The target is the regulator of nucleoside diphosphate kinase from Flavobacterium, possibly a single domain of it.

Target sequence: MKYGGLVVEKKEYEIVKKITSKEAKAADRAQKIAIEKLLTELKSAKLLSSADMPSDAVRLNSTVTFVIADLFRKRFKIVSPEQSDIAQNKLSILSPMGLALFGYSQDDVVEWQFPSGPNTIRIIQVDQDN

Starting minibinder: NDEELKFMVDLAFMLLPHEEITKEAIRKIVREDVDEMVKKEAKEAEKKGEEGEEKKETRKEKRKKRIEYVEKLTDQLMAEKAKEKKQ

All structures and binding changes here come from a computational model's assessment of predicted interfaces, and none has been measured.

## Design 1: Positions 7, 10 and 20

With F7->M/D10->S/E20->I in the binder, computed binding goes down. F7, on the binder's first helix, lies against the target's I68, A69, F72 and F114. Methionine keeps most of this largely hydrophobic patch and reaches N119, but lets go of I68. S10 meets target P115 as the aspartate does, while isoleucine at loop position 20 cannot make the glutamate's hydrogen bond to target S84.

Elsewhere, the binder's H18 loses its backbone hydrogen bond to target Q31, and its E4 and P17 leave target F72 and L94 respectively. A new salt bridge from binder E84 to target R29 apparently does not compensate. No single change can be blamed, and the starting design remains the parent.

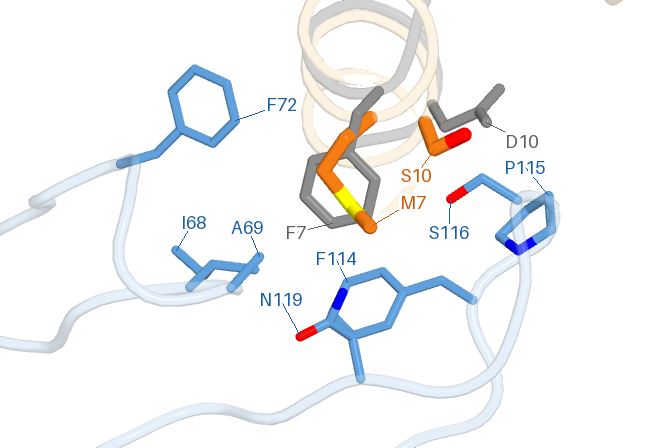
F7->M and D10->S near target I68, A69, F72, F114 and P115, with old side chains in gray, new ones in orange and target residues in blue. The close-ups each come from a single predicted structure, whose polar contacts are dashed; the description keeps to bonds found in a majority of the models.

## Design 2: Position 29

I29->V, on the binder's second helix, brings a large predicted loss. The isoleucine only grazes target I86, and valine actually sits against it more fully, so the contacts do not explain the result. The missing methyl group may matter to the binder's own packing.

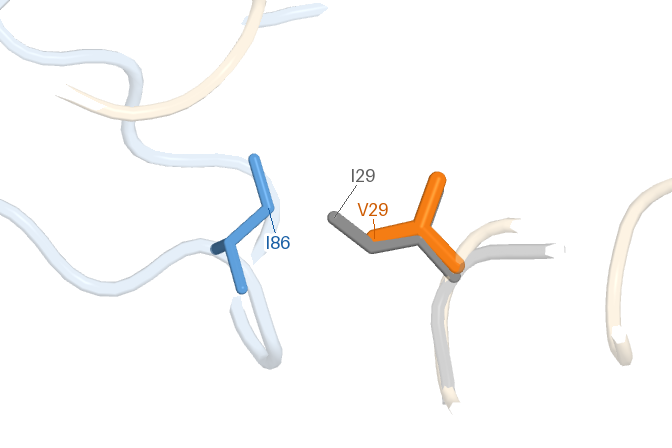
I29->V beside target I86.

## Design 3: Positions 8, 19 and 20

The predicted effect of M8->N/E19->Q/E20->K is strongly negative. The model cannot place this binder on the target with confidence, so there are no new contacts to read. In the parent, M8 rests on target F72, E19 sits near the like-charged target E23, and E20 hydrogen-bonds to target S84. Removing the repulsion at 19 looks reasonable, but a small polar group beside an aromatic ring and a charge reversal at 20 could each outweigh it.

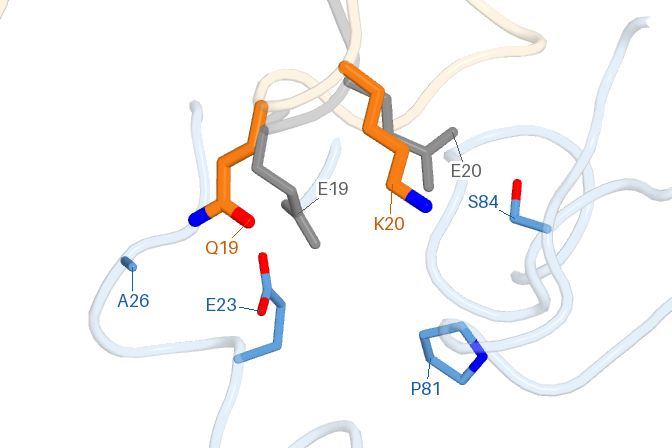
E19->Q and E20->K with target E23, A26, P81 and S84.

## Design 4: Position 8

Computed binding falls sharply with M8->L. Leucine still touches target F72, but binder E4 loses that ring, and the more distant binder P17 comes away from target L94 and S95. A branched side chain may fit F72 less easily than flexible methionine, shifting the helix and the loop after it. Being hydrophobic is apparently not enough here.

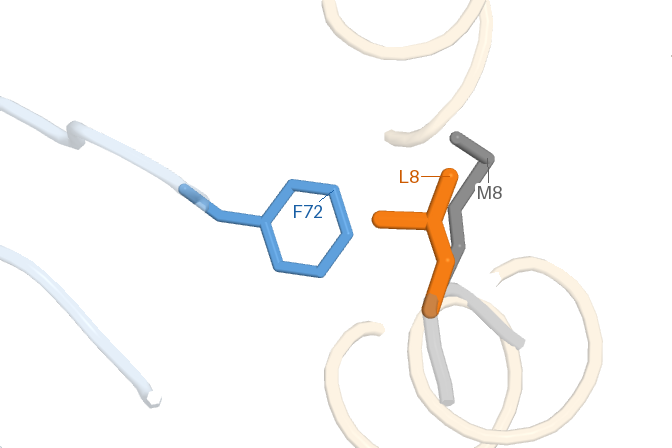
M8->L next to target F72.

## Design 5: Position 11

L11->I gives a predicted gain. Both isomers sit on the first helix against the target's strand residues I68 and F72, and the only added contact is between binder F7 and target N119. Branching closer to the backbone may suit this hydrophobic surface better, though the contacts say little about why. The change is carried forward, and this design becomes the parent.

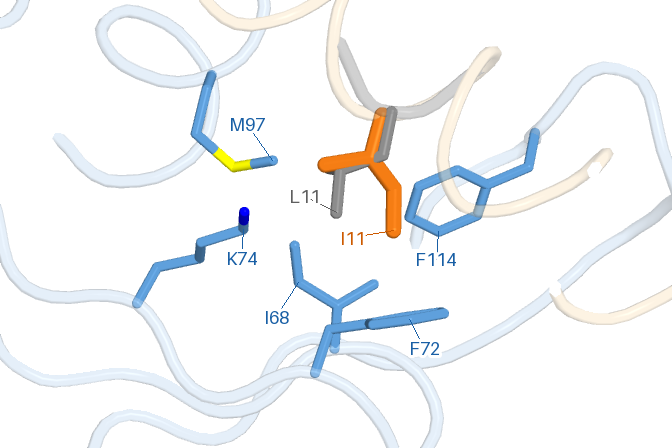
L11->I among target I68, F72, K74, M97 and F114.

## Design 6: Positions 7, 8 and 17

F7->R/M8->R/P17->K is expected to hurt badly. R7 keeps target A69 and F72 but gives up I68, F114 and N119, while R8 stays on F72. K17 retains target S92 and trades L94 and S95 for P81. The binder's L15 also loses target M97, its L16 loses I86, and its H18 loses the bond to Q31.

Binder D10 gains hydrogen bonds to target S116 without rescuing the design. The likely problem is charge placed on largely nonpolar surfaces, although the three changes cannot be separated.

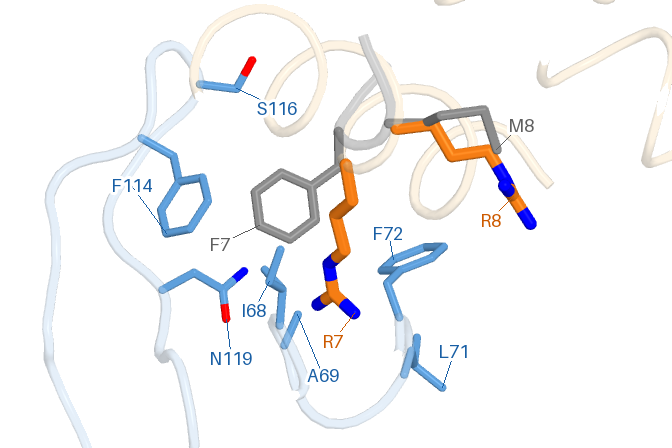
F7->R and M8->R facing target I68, A69, F72 and F114.

## Design 7: Position 17

P17->I lowers computed binding. The proline, just past the binder's first helix, nestles against target S92, L94 and S95. Isoleucine keeps L94 and S95 but loses S92, and the neighboring binder H18 loses both its contact with target D28 and its backbone bond to Q31. Proline's rigidity probably holds this loop in a shape that presents the next residue to the target.

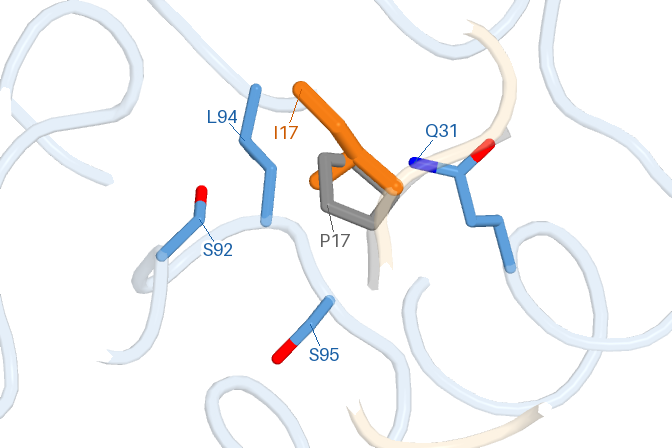
P17->I with target Q31, S92, L94 and S95.

## Design 8: Position 40

K40->R leaves computed binding about where it was. Neither residue, on the binder's second helix, makes a lasting contact with the target, and the charge is preserved. The parent keeps its lysine.

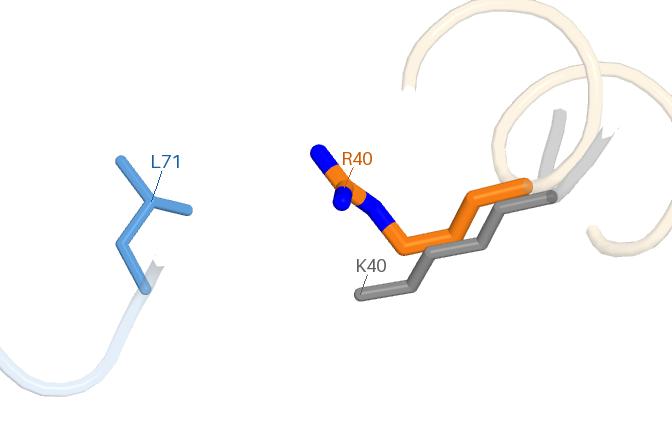
K40->R in the vicinity of target L71.

## Design 9: Positions 13, 16 and 81

A large predicted loss follows F13->L/L16->T/K81->A. Leucine at 13 gives up the phenylalanine's faint contact with target P96. L16 covers target I86, which the smaller, more polar threonine only brushes. Alanine at 81 removes the salt bridge from the binder's third helix to target D28.

Binder P17 also slips off target L94, and the bond from binder H18 to target Q31 disappears. Losing either the hydrophobic contact or the charge pair could be costly, but their shares are unknown.

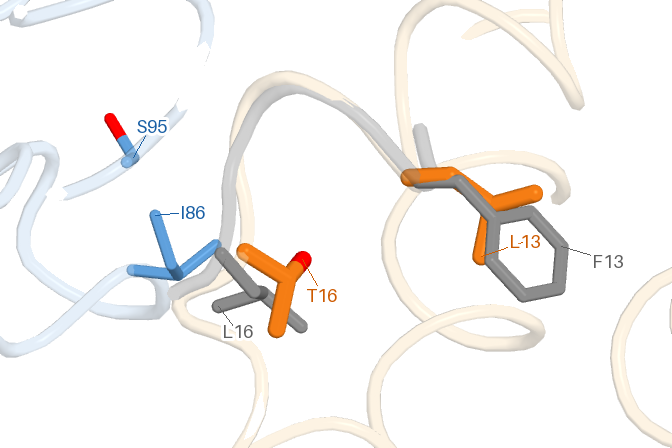
L16->T and F13->L with target I86 and S95.

## Design 10: Position 4

For E4->K, the predicted effect is neutral. The parent's glutamate, near the start of the first helix, makes only glancing contact with target F72. Lysine lies more fully on the ring, while binder F7 loses target N119. This edge position seems indifferent to the sign of its charge, and the change is not kept.

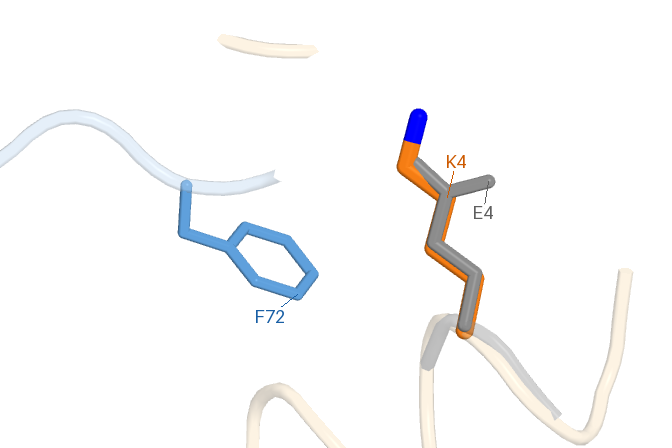
E4->K beside target F72.

## Design 11: Positions 11, 13 and 15

With I11->A/F13->M/L15->A, computed binding drops steeply. A11 keeps target I68 but no longer reaches F72, and M13 has no stable contact. L15 fills the space by target F76, L91 and M97, where alanine loses F76 and only skims the others. Binder F7 also comes away from target I68, A69 and F72.

Shortening two central side chains probably hollows out the hydrophobic interface. Hydrogen bonds from binder D10 to target S116 appear again, and again do not make up the difference.

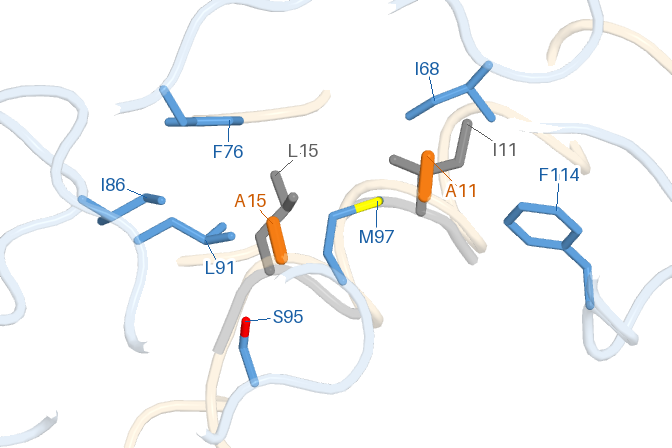
L15->A and I11->A opposite target I68, F76, L91, M97 and F114.

## Design 12: Positions 10, 17 and 33

The predicted effect of D10->E/P17->G/D33->S is negative. The longer E10 loses target P115, and G17 only grazes target Q31, S95 and P96 in place of proline's close fit. On the second helix, D33's salt bridge to target K74 becomes a hydrogen bond from serine.

Binder M14 loses its packing against target M97, and binder H18 its bond to Q31. That bond has now gone with each replacement of P17, which supports a role for proline in shaping the loop, though the other changes may contribute here.

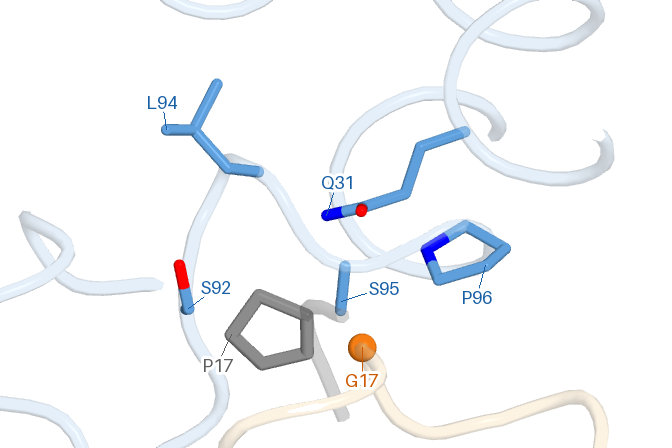
P17->G near target Q31, S92, L94, S95 and P96.

## Design 13: Positions 7, 14 and 18

F7->I/M14->L/H18->N yields neither a clear predicted gain nor a loss. I7 touches only target A69 and F72. L14 loses target W112 but keeps methionine's contacts with P96, M97 and F114, along with the backbone-to-backbone hydrogen bond to M97.

N18 preserves the links to target D28 and Q31 and adds a hydrogen bond to the backbone of target A26, while binder D10 bonds to target S116. These additions may offset the reduced packing, or each change may simply be tolerated. The parent is unchanged.

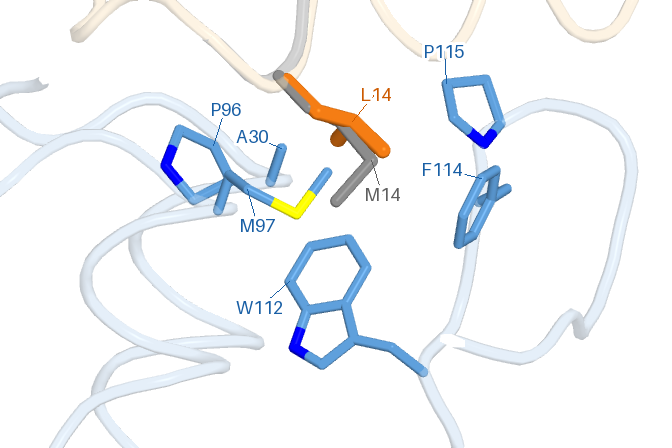
M14->L among target P96, M97, W112 and F114.

## Design 14: Position 13

F13->Y is expected to hurt. The phenylalanine hardly meets target P96, whereas tyrosine's hydroxyl forms a hydrogen bond to target D28. Meanwhile binder H18 loses D28, binder P17 loses target L94, and binder M14 trades its packing on target M97 for P115. The new bond seems to come at the expense of its neighbors' fit.

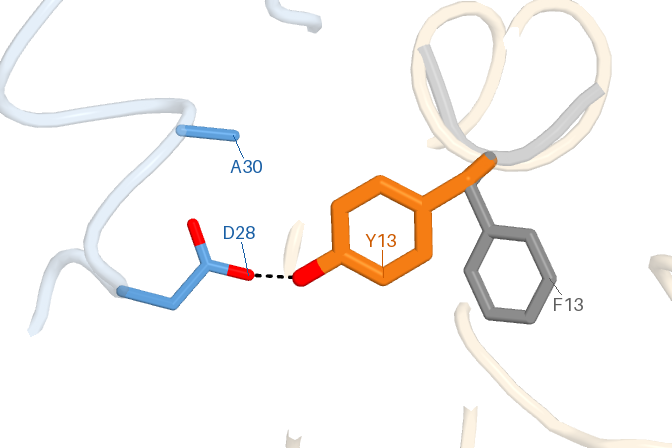
F13->Y with target D28 and A30.

## Design 15: Position 10

D10->N produces a predicted loss. Both residues lie against target P115 and no other contact changes, so the contacts offer no explanation. Aspartate does bond to target S116 in several other designs, and a neutral amide might be a poorer partner for that loop.

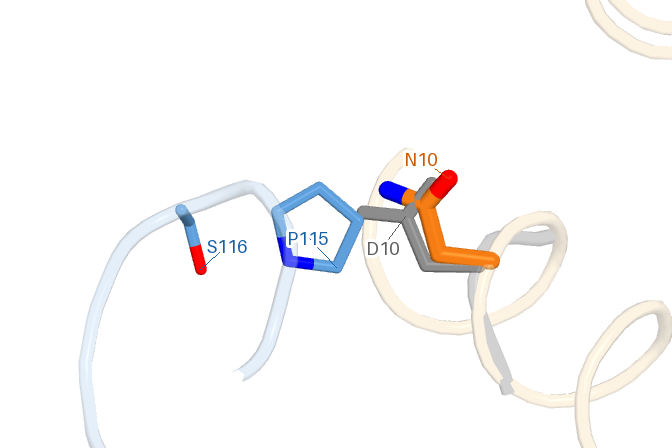
D10->N beside target P115 and S116.

## Design 16: Positions 15, 16 and 29

Computed binding goes far down with L15->F/L16->N/I29->L. F15 keeps leucine's partners, target F76, L91 and M97, and also reaches F66, I68 and K74. N16 largely gives up target I86, while L29 touches I86 as the parent's isoleucine does.

The binder's I11, A25 and D33 gain contacts with target F114, I86 and F72 respectively, but its F7 loses I68 and its P17 loses L94 and S95. The bulky ring may displace the helix, or the polar residue at 16 may loosen the loop. Either way, broader contact need not mean better predicted binding.

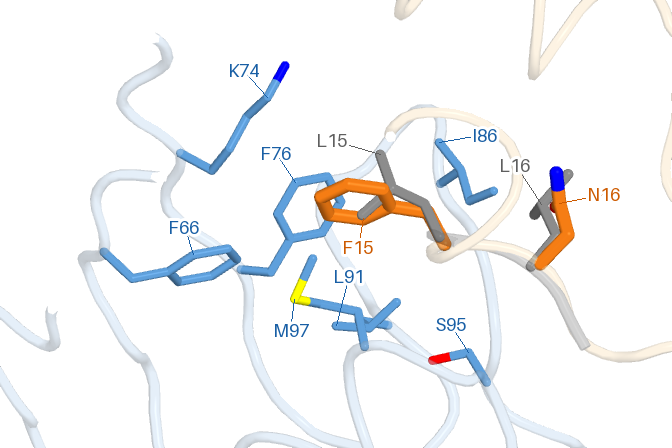
L15->F and L16->N with target F66, K74, F76, I86, L91 and M97.

## Design 17: Position 4

E4->M makes no appreciable difference to computed binding. Methionine settles against target L71 and F72, where glutamate only brushes F72. As with lysine, extra contact at this edge seems to count for little, and the parent retains E4.

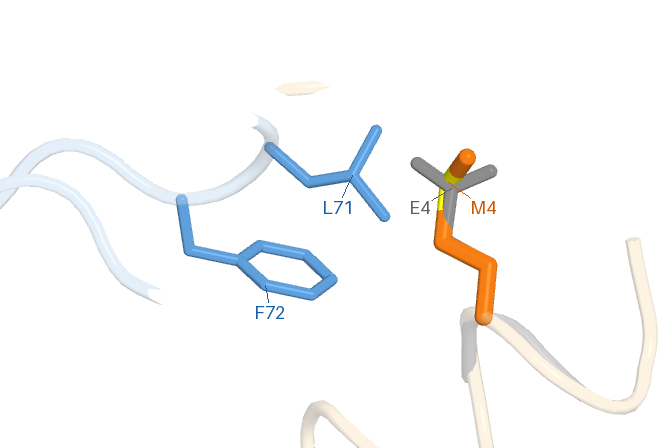
E4->M against target L71 and F72.

## Design 18: Positions 7, 18 and 19

F7->L/H18->G/E19->K raises computed binding. L7 gives up target A69 and N119 but keeps the hydrophobic I68, F72 and F114. G18 loses histidine's contact with target D28 yet retains the bond to Q31, which needs only the binder's backbone. K19 only just reaches target E23, so any benefit there probably comes from removing repulsion rather than forming a salt bridge.

Binder D10 also bonds to the side chain and backbone of target S116. None of the three changes is tested alone, so they share the credit, and all are carried forward.

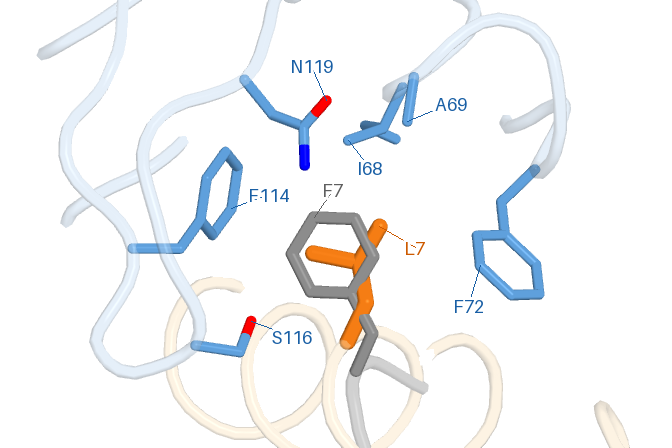
F7->L near target I68, A69, F72, F114, S116 and N119.

## What the predictions favor

The best design overall is design 18, which carries F7->L/L11->I/H18->G/E19->K. Its interface is modelled with confidence, and its predicted gain over the start is large.

Final minibinder: NDEELKLMVDIAFMLLPGKEITKEAIRKIVREDVDEMVKKEAKEAEKKGEEGEEKKETRKEKRKKRIEYVEKLTDQLMAEKAKEKKQ

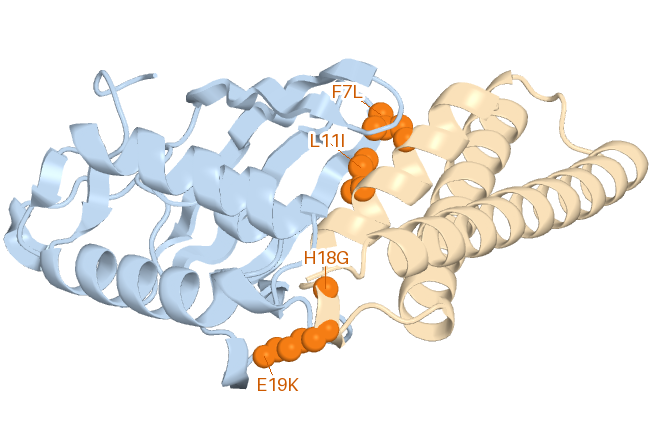
The whole final complex, with the target in pale blue, the binder in pale orange and the side chains that differ from the start as orange spheres.

The predictions favor a closely fitted hydrophobic face on the binder's first helix. L7 and I11 cover target I68 and F72, with L7 also on F114, and M8 rests on F72. M14 sits among target P96, M97, W112 and F114 and bonds to M97's backbone, while L15 meets F76, L91 and M97. Shape matters: isoleucine beats leucine at 11, and methionine beats leucine at 8. Designs with charged residues at 7 and 8, alanines at 11 and 15, or phenylalanine at 15 fare poorly, though each also carries other changes.

In the binder's loop, the predictions favor leucine at 16 against target I86, proline at 17 against S92, L94 and S95, and a backbone at 18 placed to bond with Q31. Glycine at 18 and lysine at 19, near the acidic target E23, are favored as part of a combination. Isoleucine is preferred to valine at 29, and phenylalanine to tyrosine at 13.

Around this core, aspartate is favored at binder position 10, beside target P115 and S116. Binder E20, D33 and K81, paired with target S84, K74 and D28 respectively, are worth keeping, though they are only ever changed in combination. Binder positions 4 and 40 tolerate the changes tried without a predicted gain. Above all, the predictions argue against adding a contact at the cost of loosening the hydrophobic face or the loop around P17.